# Nanobody design against a CHY-type domain-containing protein

Target, a CHY-type domain-containing protein from Actinomycetes (possibly one domain of it): MADPLIGGVGCPHWSTSRDIVAIRFHCCGRTYPCLHCHDEAEGHRIVTWPRALFDTGDAVLCRACGHWMTVQAYLDSGSCCPGCAASFNPGCSRHAHLYFDVDGV

Starting nanobody (VHH): EVQLVESGGGLVQAGGSLRLSCAASGFTSSNYLIYWYRQAPGKQRVVVASITDNGRAYYSNSVKGRFTISRDNAKNTVYLQMNSLKPEDTAVYYCARVVYGRYRNIEHWGQGTQVTVSS

Structure prediction before any mutation:
Amino acid sequence: MADPLIGGVGCPHWSTSRDIVAIRFHCCGRTYPCLHCHDEAEGHRIVTWPRALFDTGDAVLCRACGHWMTVQAYLDSGSCCPGCAASFNPGCSRHAHLYFDVDGV
Amino acid sequence: EVQLVESGGGLVQAGGSLRLSCAASGFTSSNYLIYWYRQAPGKQRVVVASITDNGRAYYSNSVKGRFTISRDNAKNTVYLQMNSLKPEDTAVYYCARVVYGRYRNIEHWGQGTQVTVSS
């Protein structure tokens, strides 16, 4: 079944043409375009991805092509999808601490 | 009152297998995340696996492909199947439950079970 996030851009909180990243949230395993979308839908506090899982979890979705990335692959991506080369909003990496346990990195 | 009890640890030769269990009492199911952590002598406690309330599983790179986490909601129990064990897997293994709160999440921990892998 097609994921309704694929092919879309942004959400009610963020709507630039480069807002094509969605996060699979570690706490619940569900995918949202941003923290605010998660908080509106789930009603619980986020649990960030622990560093021990950065290399193996399928945590970040490129909505342009459906490519899934680990946390580490996303952080290393240079704001560019390794599957389709679409550009991500580079400001999204400034918010990485909201989703991933990157303190001291 | 939430109580978590780990079992299934022991001594095993390298290449062997063990299955750890984490049984919970005082829970209703759903809306929580279960971790397995381990703590080797002189080391910090680290996550090795996790499973969400809908059964999505994650693994650290050190155990991926060898360990499998699963849950049986009817028995209120989470398992860690540990195959192809290595001496570096020697540790106390803990299960932990994250209960979601409005202002903070609360972790409950079991007592731990020792796993020792001999060469």

The site consisted mostly of target loops. One stretch ran from Arg24 through His26, Cys27 and Cys28 to Arg30. Another ran from Gly43 through His44 and Arg45 to Gly57 and included the hydrophobic Val47, Trp49, Pro50 and Leu53.

At the start, the binder's CDR1 rested on target His26 and Val47, and its CDR3 met target Cys27, His44 and Arg45. CDR2 and the nearby framework covered target residues from Arg24 and Cys28 across to Trp49, Leu53 and Thr56.

All structures and outcomes here come from a structural model and are plausible predictions that have not been tested experimentally. Numbering is sequential along each chain, not an antibody scheme, and residues belong to the binder unless marked as the target's. The baseline is the best design at each point.

## Design 1

Leu33→Asn/Asp53→Gln/Arg56→Val made predicted binding much weaker than at the start. Leu33 in CDR1 had rested on target Val47, while in CDR2 Asp53 had grazed target Cys28 and Arg30, and Arg56 had lain against target Arg24. The variant could not be placed reliably. Losing a hydrophobic contact at 33 may have hurt, but the three swaps could not be separated.

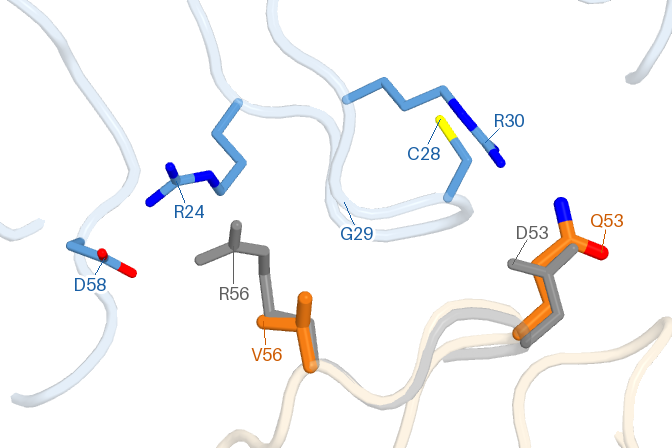
Arg56→Val/Asp53→Gln overlaid on the earlier pose, with old side chains gray, new ones orange, and target Arg24, Cys28, Gly29, Arg30 and Asp58 blue. The close-ups each come from a single predicted structure, whose polar contacts are dashed; the text counts only contacts that most of the models share.

## Design 2

The calculation disfavored Val98→Leu/Gly101→Glu/Tyr103→Gly. These CDR3 residues had only brushed the target, the first at its Val47 and the others at its Arg45. No dependable pose emerged, and such light contacts explained little, though moving a glycine could have changed the loop's preferred shape.

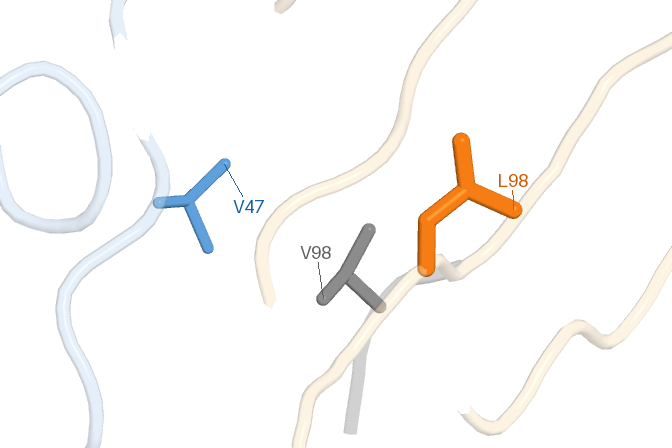
Val98→Leu overlaid on the earlier pose, beside target Val47.

## Design 3

With Tyr103→Gln/Asn105→Trp in CDR3, predicted binding was weaker. Asn105 had leaned on target Arg45, which Tyr103 just reached. The new binding geometry was uncertain, but tryptophan may have been too bulky for the space asparagine occupied.

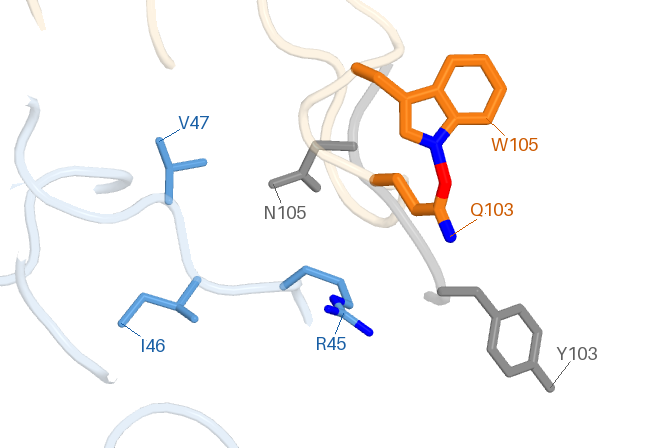
Tyr103→Gln/Asn105→Trp overlaid on the earlier pose, with target Arg45, Ile46 and Val47.

## Design 4

Leu33→Gln/Thr52→Asn was strongly disfavored, leaving the starting design as the baseline. Leu33 had contacted target Val47, and Thr52 in CDR2 had contacted target Cys28. Polar amides may suit these fairly nonpolar partners poorly, although the model gave no trustworthy pose in which to check.

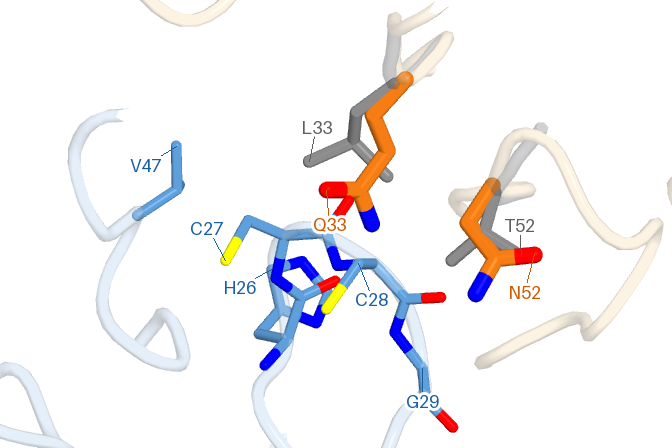
Leu33→Gln/Thr52→Asn overlaid on the earlier pose, with target His26 to Gly29 and Val47.

## Design 5

Tyr100→Leu improved the modelled interface and became the baseline. The CDR3 tyrosine had sat against target Cys27 and His44 and hydrogen-bonded to the backbone of that cysteine. Leucine gave up the bond but kept both packing contacts, suggesting that a compact hydrophobic fit mattered more here than the hydroxyl.

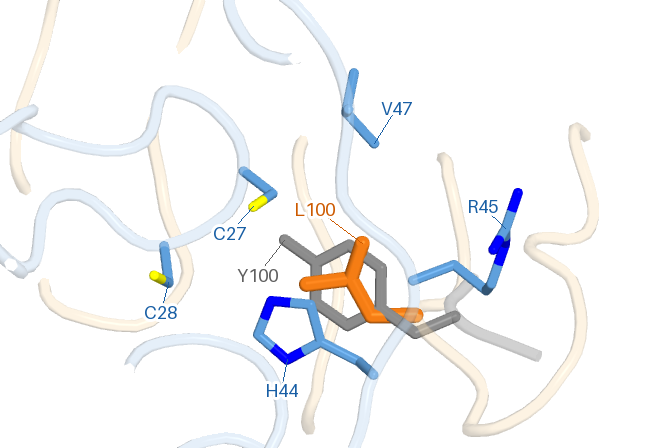
Tyr100→Leu among target Cys27, Cys28, His44, Arg45 and Val47.

## Design 6

Arg56→Ile left predicted binding about the same and was not kept. Arginine had held its positive charge close to target Arg24, whereas isoleucine rested on target Gly29. Framework Asn61 also gained a hydrogen bond to the backbone of target Asp55. Removing the apparent repulsion was not enough by itself.

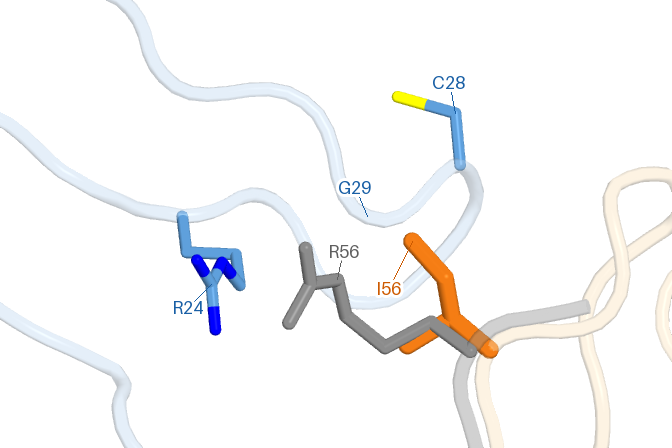
Arg56→Ile near target Arg24, Cys28 and Gly29.

## Design 7

The calculation was indifferent to Arg104→Glu, so the baseline stood. An acid might be expected to attract target Arg45, but both old and new CDR3 residues scarcely reached it. A new hydrogen bond from Asn105 to the backbone of target Ile46 brought no evident benefit.

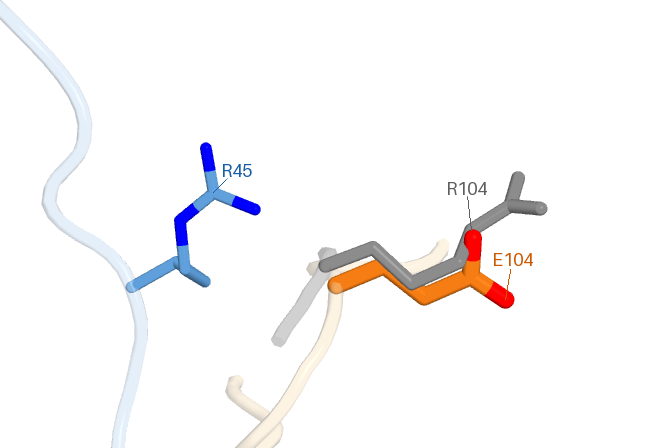
Arg104→Glu beside target Arg45.

## Design 8

Tyr58→Asp/Val98→Ile gave stronger predicted binding, and both swaps were carried forward. Tyr58 in CDR2 had covered target His26, Trp49 and Leu53, of which aspartate retained only the tryptophan. Ile98, like valine, just grazed target Val47, while Arg56 gained contact with target Gly29. Packing did not explain the gain; a negative charge near target Arg24 may have helped, though this design did not isolate it.

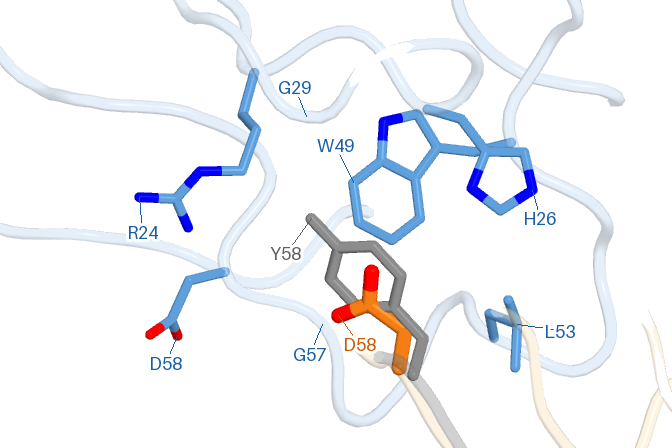
Tyr58→Asp with target Arg24, His26, Trp49 and Leu53.

## Design 9

After Tyr35→Leu/Arg102→Tyr, predicted binding was essentially unchanged, and neither swap was retained. Tyr35 in CDR1 had packed against and hydrogen-bonded to target His26, which leucine hardly reached. In CDR3, Tyr102 settled on target Gly43, which arginine had only skimmed.

Leu33 gained contact with target His26 and Ile98 with target Val47, while framework Lys64 lost its hydrogen bond to the backbone of target Thr56. Gains and losses may have cancelled.

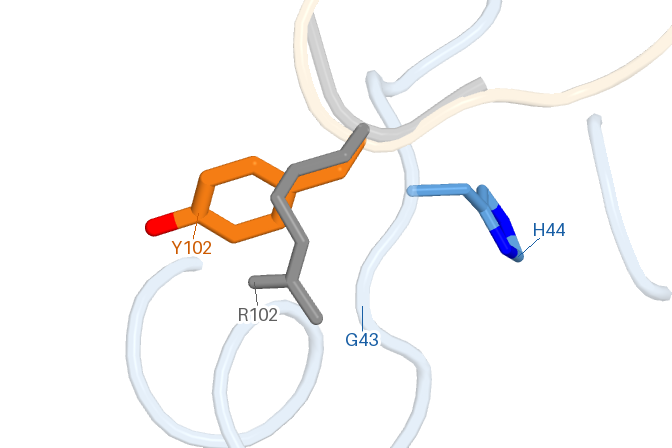
Arg102→Tyr beside target Gly43 and His44.

## Design 10

Asp53→Ser made no appreciable difference to the modelled interface's standing and was set aside. Neither residue held a lasting contact with the target, which probably explained the tolerance. Elsewhere, Leu33 picked up target His26 and Lys64 lost its bond to target Thr56.

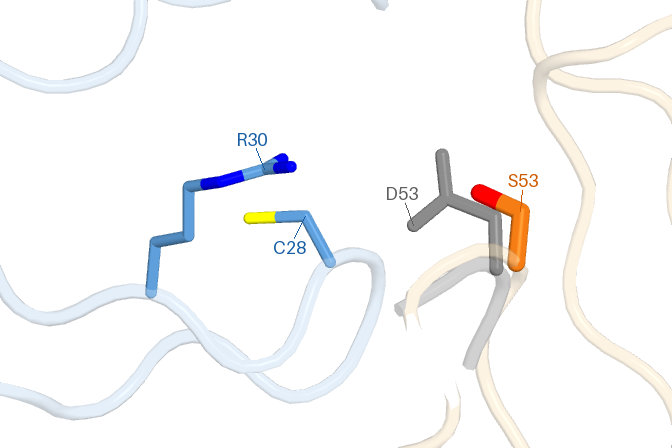
Asp53→Ser with target Cys28 and Arg30.

## Design 11

With Thr52→Phe/Gly101→Tyr, the modelled interface deteriorated sharply. Threonine had met only target Cys28, whereas phenylalanine spread across target His26 to Gly29. Tyr101 preserved glycine's backbone-to-backbone hydrogen bond with target Arg45. Arg56 lost contact with target Gly29, and Lys64 its bond to target Thr56. Despite the broader contact, either added ring may have crowded the interface.

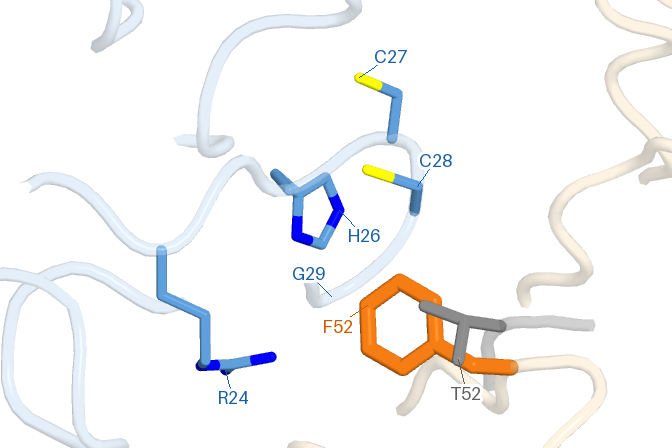
Thr52→Phe with target Arg24 and His26 to Gly29.

## Design 12

Leu33→Gln/Tyr103→Gln weakened predicted binding greatly. Gln33 gave up leucine's contact with target Val47, lay against target His26 and Cys27, and hydrogen-bonded to that histidine's backbone and side chain. Position 103 stayed marginal to target Arg45, but Asn105 lost its bond to that arginine's backbone. The new polar bonds may not have repaid the cost of burying an amide and losing hydrophobic packing.

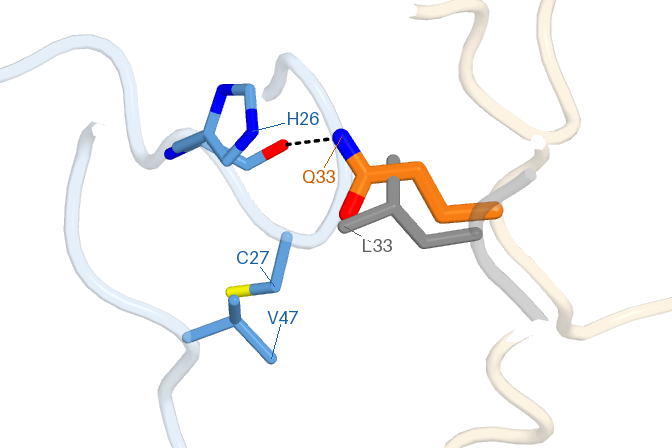
Leu33→Gln with target His26, Cys27 and Val47.

## Design 13

Leu100→Ser was disfavored by the calculation. Serine touched target Arg45 instead of target Cys27 and His44. The hydrogen bonds from Gly101 and Asn105 to the backbone of target Arg45 disappeared, as did that from Lys64 to target Thr56. A larger, more hydrophobic residue at 100 probably helped hold CDR3 in register.

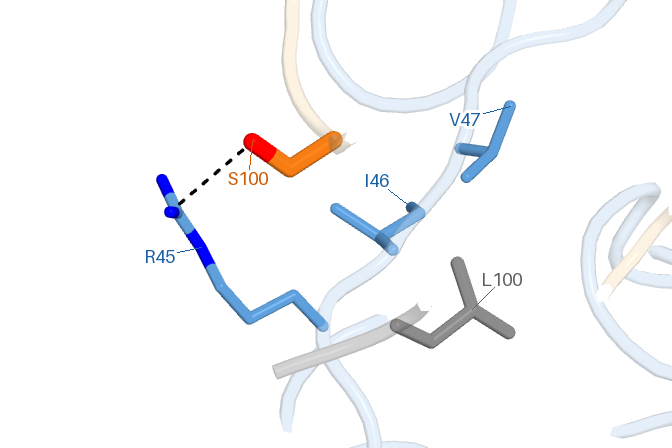
Leu100→Ser with target Arg45, Ile46 and Val47, the old binder overlaid on the new pose.

## Design 14

Asp58→Phe led to weaker predicted binding. The ring kept the contact with target Trp49 and added target Arg24 and His26. Ser50 gained a hydrogen bond to target His26, while Lys64 came away from target Thr56. This single swap suggested that a small acidic residue suited the position better than extra aromatic surface.

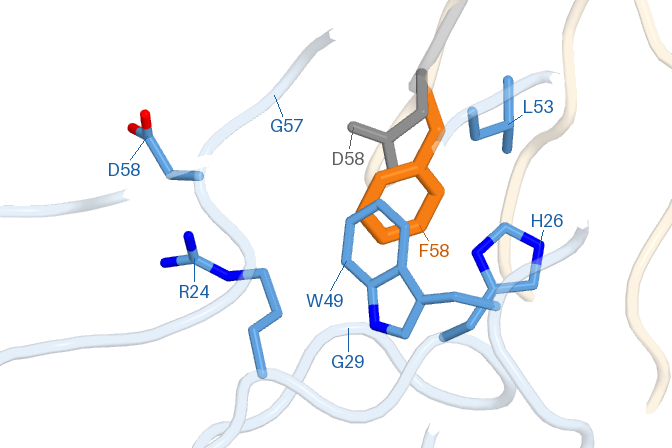
Asp58→Phe with target Arg24, His26, Trp49 and Leu53.

## Design 15

Ile98→Leu was neither favored nor disfavored, so isoleucine stayed. Leucine sat more firmly against target Val47, while Lys64 lost its bond to target Thr56. The position seemed to accept either aliphatic shape.

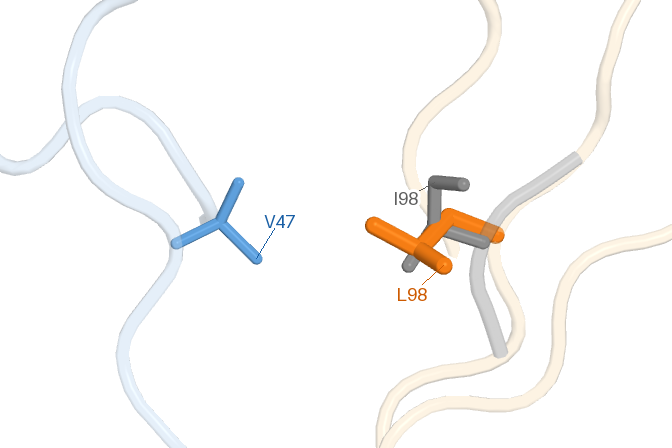
Ile98→Leu beside target Val47.

## Design 16

For Leu33→His/Ser50→Leu, predicted binding was far weaker. Leu33 had rested on target Val47, and Ser50 in CDR2 had lightly touched target His26 and Leu53. The model found no convincing placement for the variant. A polar ring at 33, added bulk at 50, or both could have disturbed the fit.

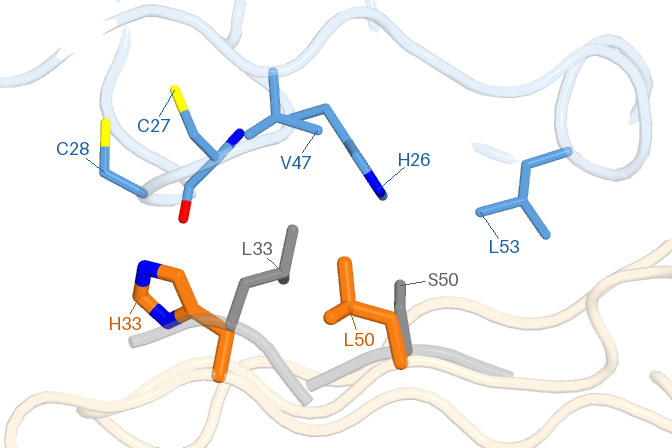
Leu33→His/Ser50→Leu overlaid on the earlier pose, with target His26, Cys27, Cys28, Val47 and Leu53.

## Design 17

Arg56→Ile/Arg104→Glu/Glu107→Arg was favored by the calculation, and all three swaps entered the baseline. Ile56 kept contact with target Gly29 while removing the positive charge beside target Arg24. Position 104 still only brushed target Arg45, and 107 in CDR3 had no stable target contact before or after.

Ile98 now packed against target Val47, and Asn105 leaned on target Arg45 and bonded to the backbone of target Ile46. Hydrogen bonds from Asn31 to target His44 and from Lys64 to target Thr56 were lost. The first two swaps had each been neutral on an earlier baseline and the third was never tried alone, so none could take sole credit. Together they may have seated CDR3 better.

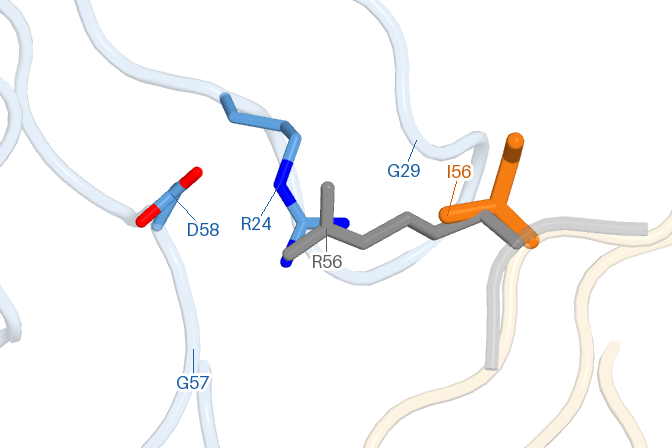
Arg56→Ile with target Arg24, Gly29, Gly57 and Asp58.

## Design 18

Thr52→Glu/Asn105→Met caused a severe deterioration of the modelled interface. Thr52 had contacted target Cys28, and Asn105 had bonded to the backbone of target Arg45 and Ile46. The variant's pose was too uncertain to read. Methionine lacks asparagine's hydrogen-bonding amide, and glutamate brings length and charge to a small contact, so either could have been responsible.

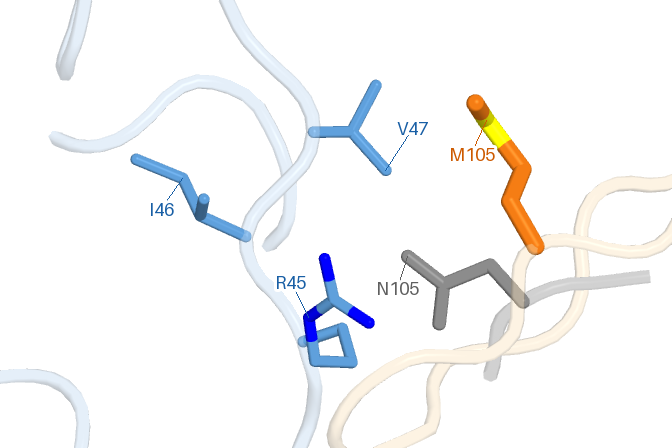
Asn105→Met overlaid on the earlier pose, with target Arg45, Ile46 and Val47.

## Design 19

Asp58→Tyr, a return to the starting residue, made predicted binding much weaker. In this baseline, Asp58 formed a salt bridge with target Arg24 as well as touching target Trp49. Tyrosine contacted target His26, Trp49 and Gly57 but could not supply the charge pair. Asn61 and Lys64 both lost contact with target Thr56, while Arg102 gained target Gly43. As with phenylalanine, the ring appeared to cost both favorable charge and nearby framework contact.

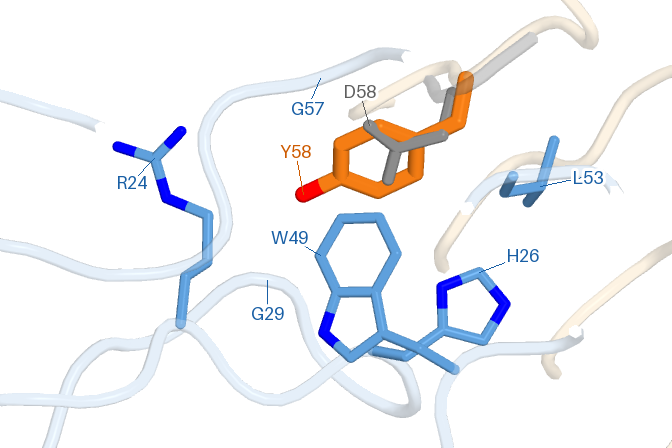
Asp58→Tyr with target Arg24, His26, Trp49 and Gly57.

## The final design

Design 17 was the best overall, carrying Arg56→Ile/Tyr58→Asp/Val98→Ile/Tyr100→Leu/Arg104→Glu/Glu107→Arg. Its predicted binding was far stronger than the starting design's, although confidence in its modelled interface was moderate.

Final sequence: EVQLVESGGGLVQAGGSLRLSCAASGFTSSNYLIYWYRQAPGKQRVVVASITDNGIADYSNSVKGRFTISRDNAKNTVYLQMNSLKPEDTAVYYCARIVLGRYENIRHWGQGTQVTVSS

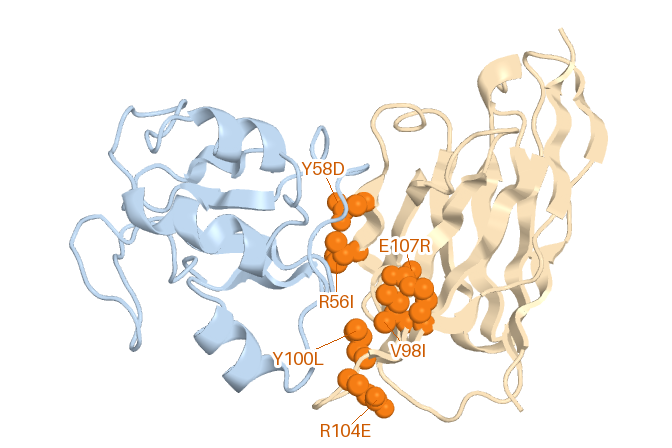
The whole final complex, with the target pale blue, the binder pale orange and side chains that differ from the start as orange spheres.

## What the predictions favored

The clearest preferences, each supported by single swaps, were at binder positions 58 and 100. At 58, the predictions favored a small acid beside target Arg24 and Trp49 over either aromatic residue tried. At 100, they favored leucine against target Cys27 and His44 over both the larger tyrosine and the small, polar serine.

The favored interface also had Gly101, Tyr103 and Asn105 hydrogen-bonding along target Arg45 and Ile46, Leu33 on target Cys27 and Val47, and Thr52 on target Cys28. Every design that altered one of these fared worse, but always with several swaps at once. Keeping a hydrophobe at 33, a small residue at 52 and an amide at 105 is therefore a more tentative lesson. Tyr59, Asn61 and Lys64 held the edge at target Thr56, though the Lys64 hydrogen bond was dispensable.

The calculation tolerated serine at 53 and either isoleucine or leucine at 98, and it favored the charge changes at 56, 104 and 107 only in combination. The predictions argued against rings at 58, serine at 100 and, less certainly, polar residues at 33 or extra bulk at 52 and 105, even where a swap added contacts.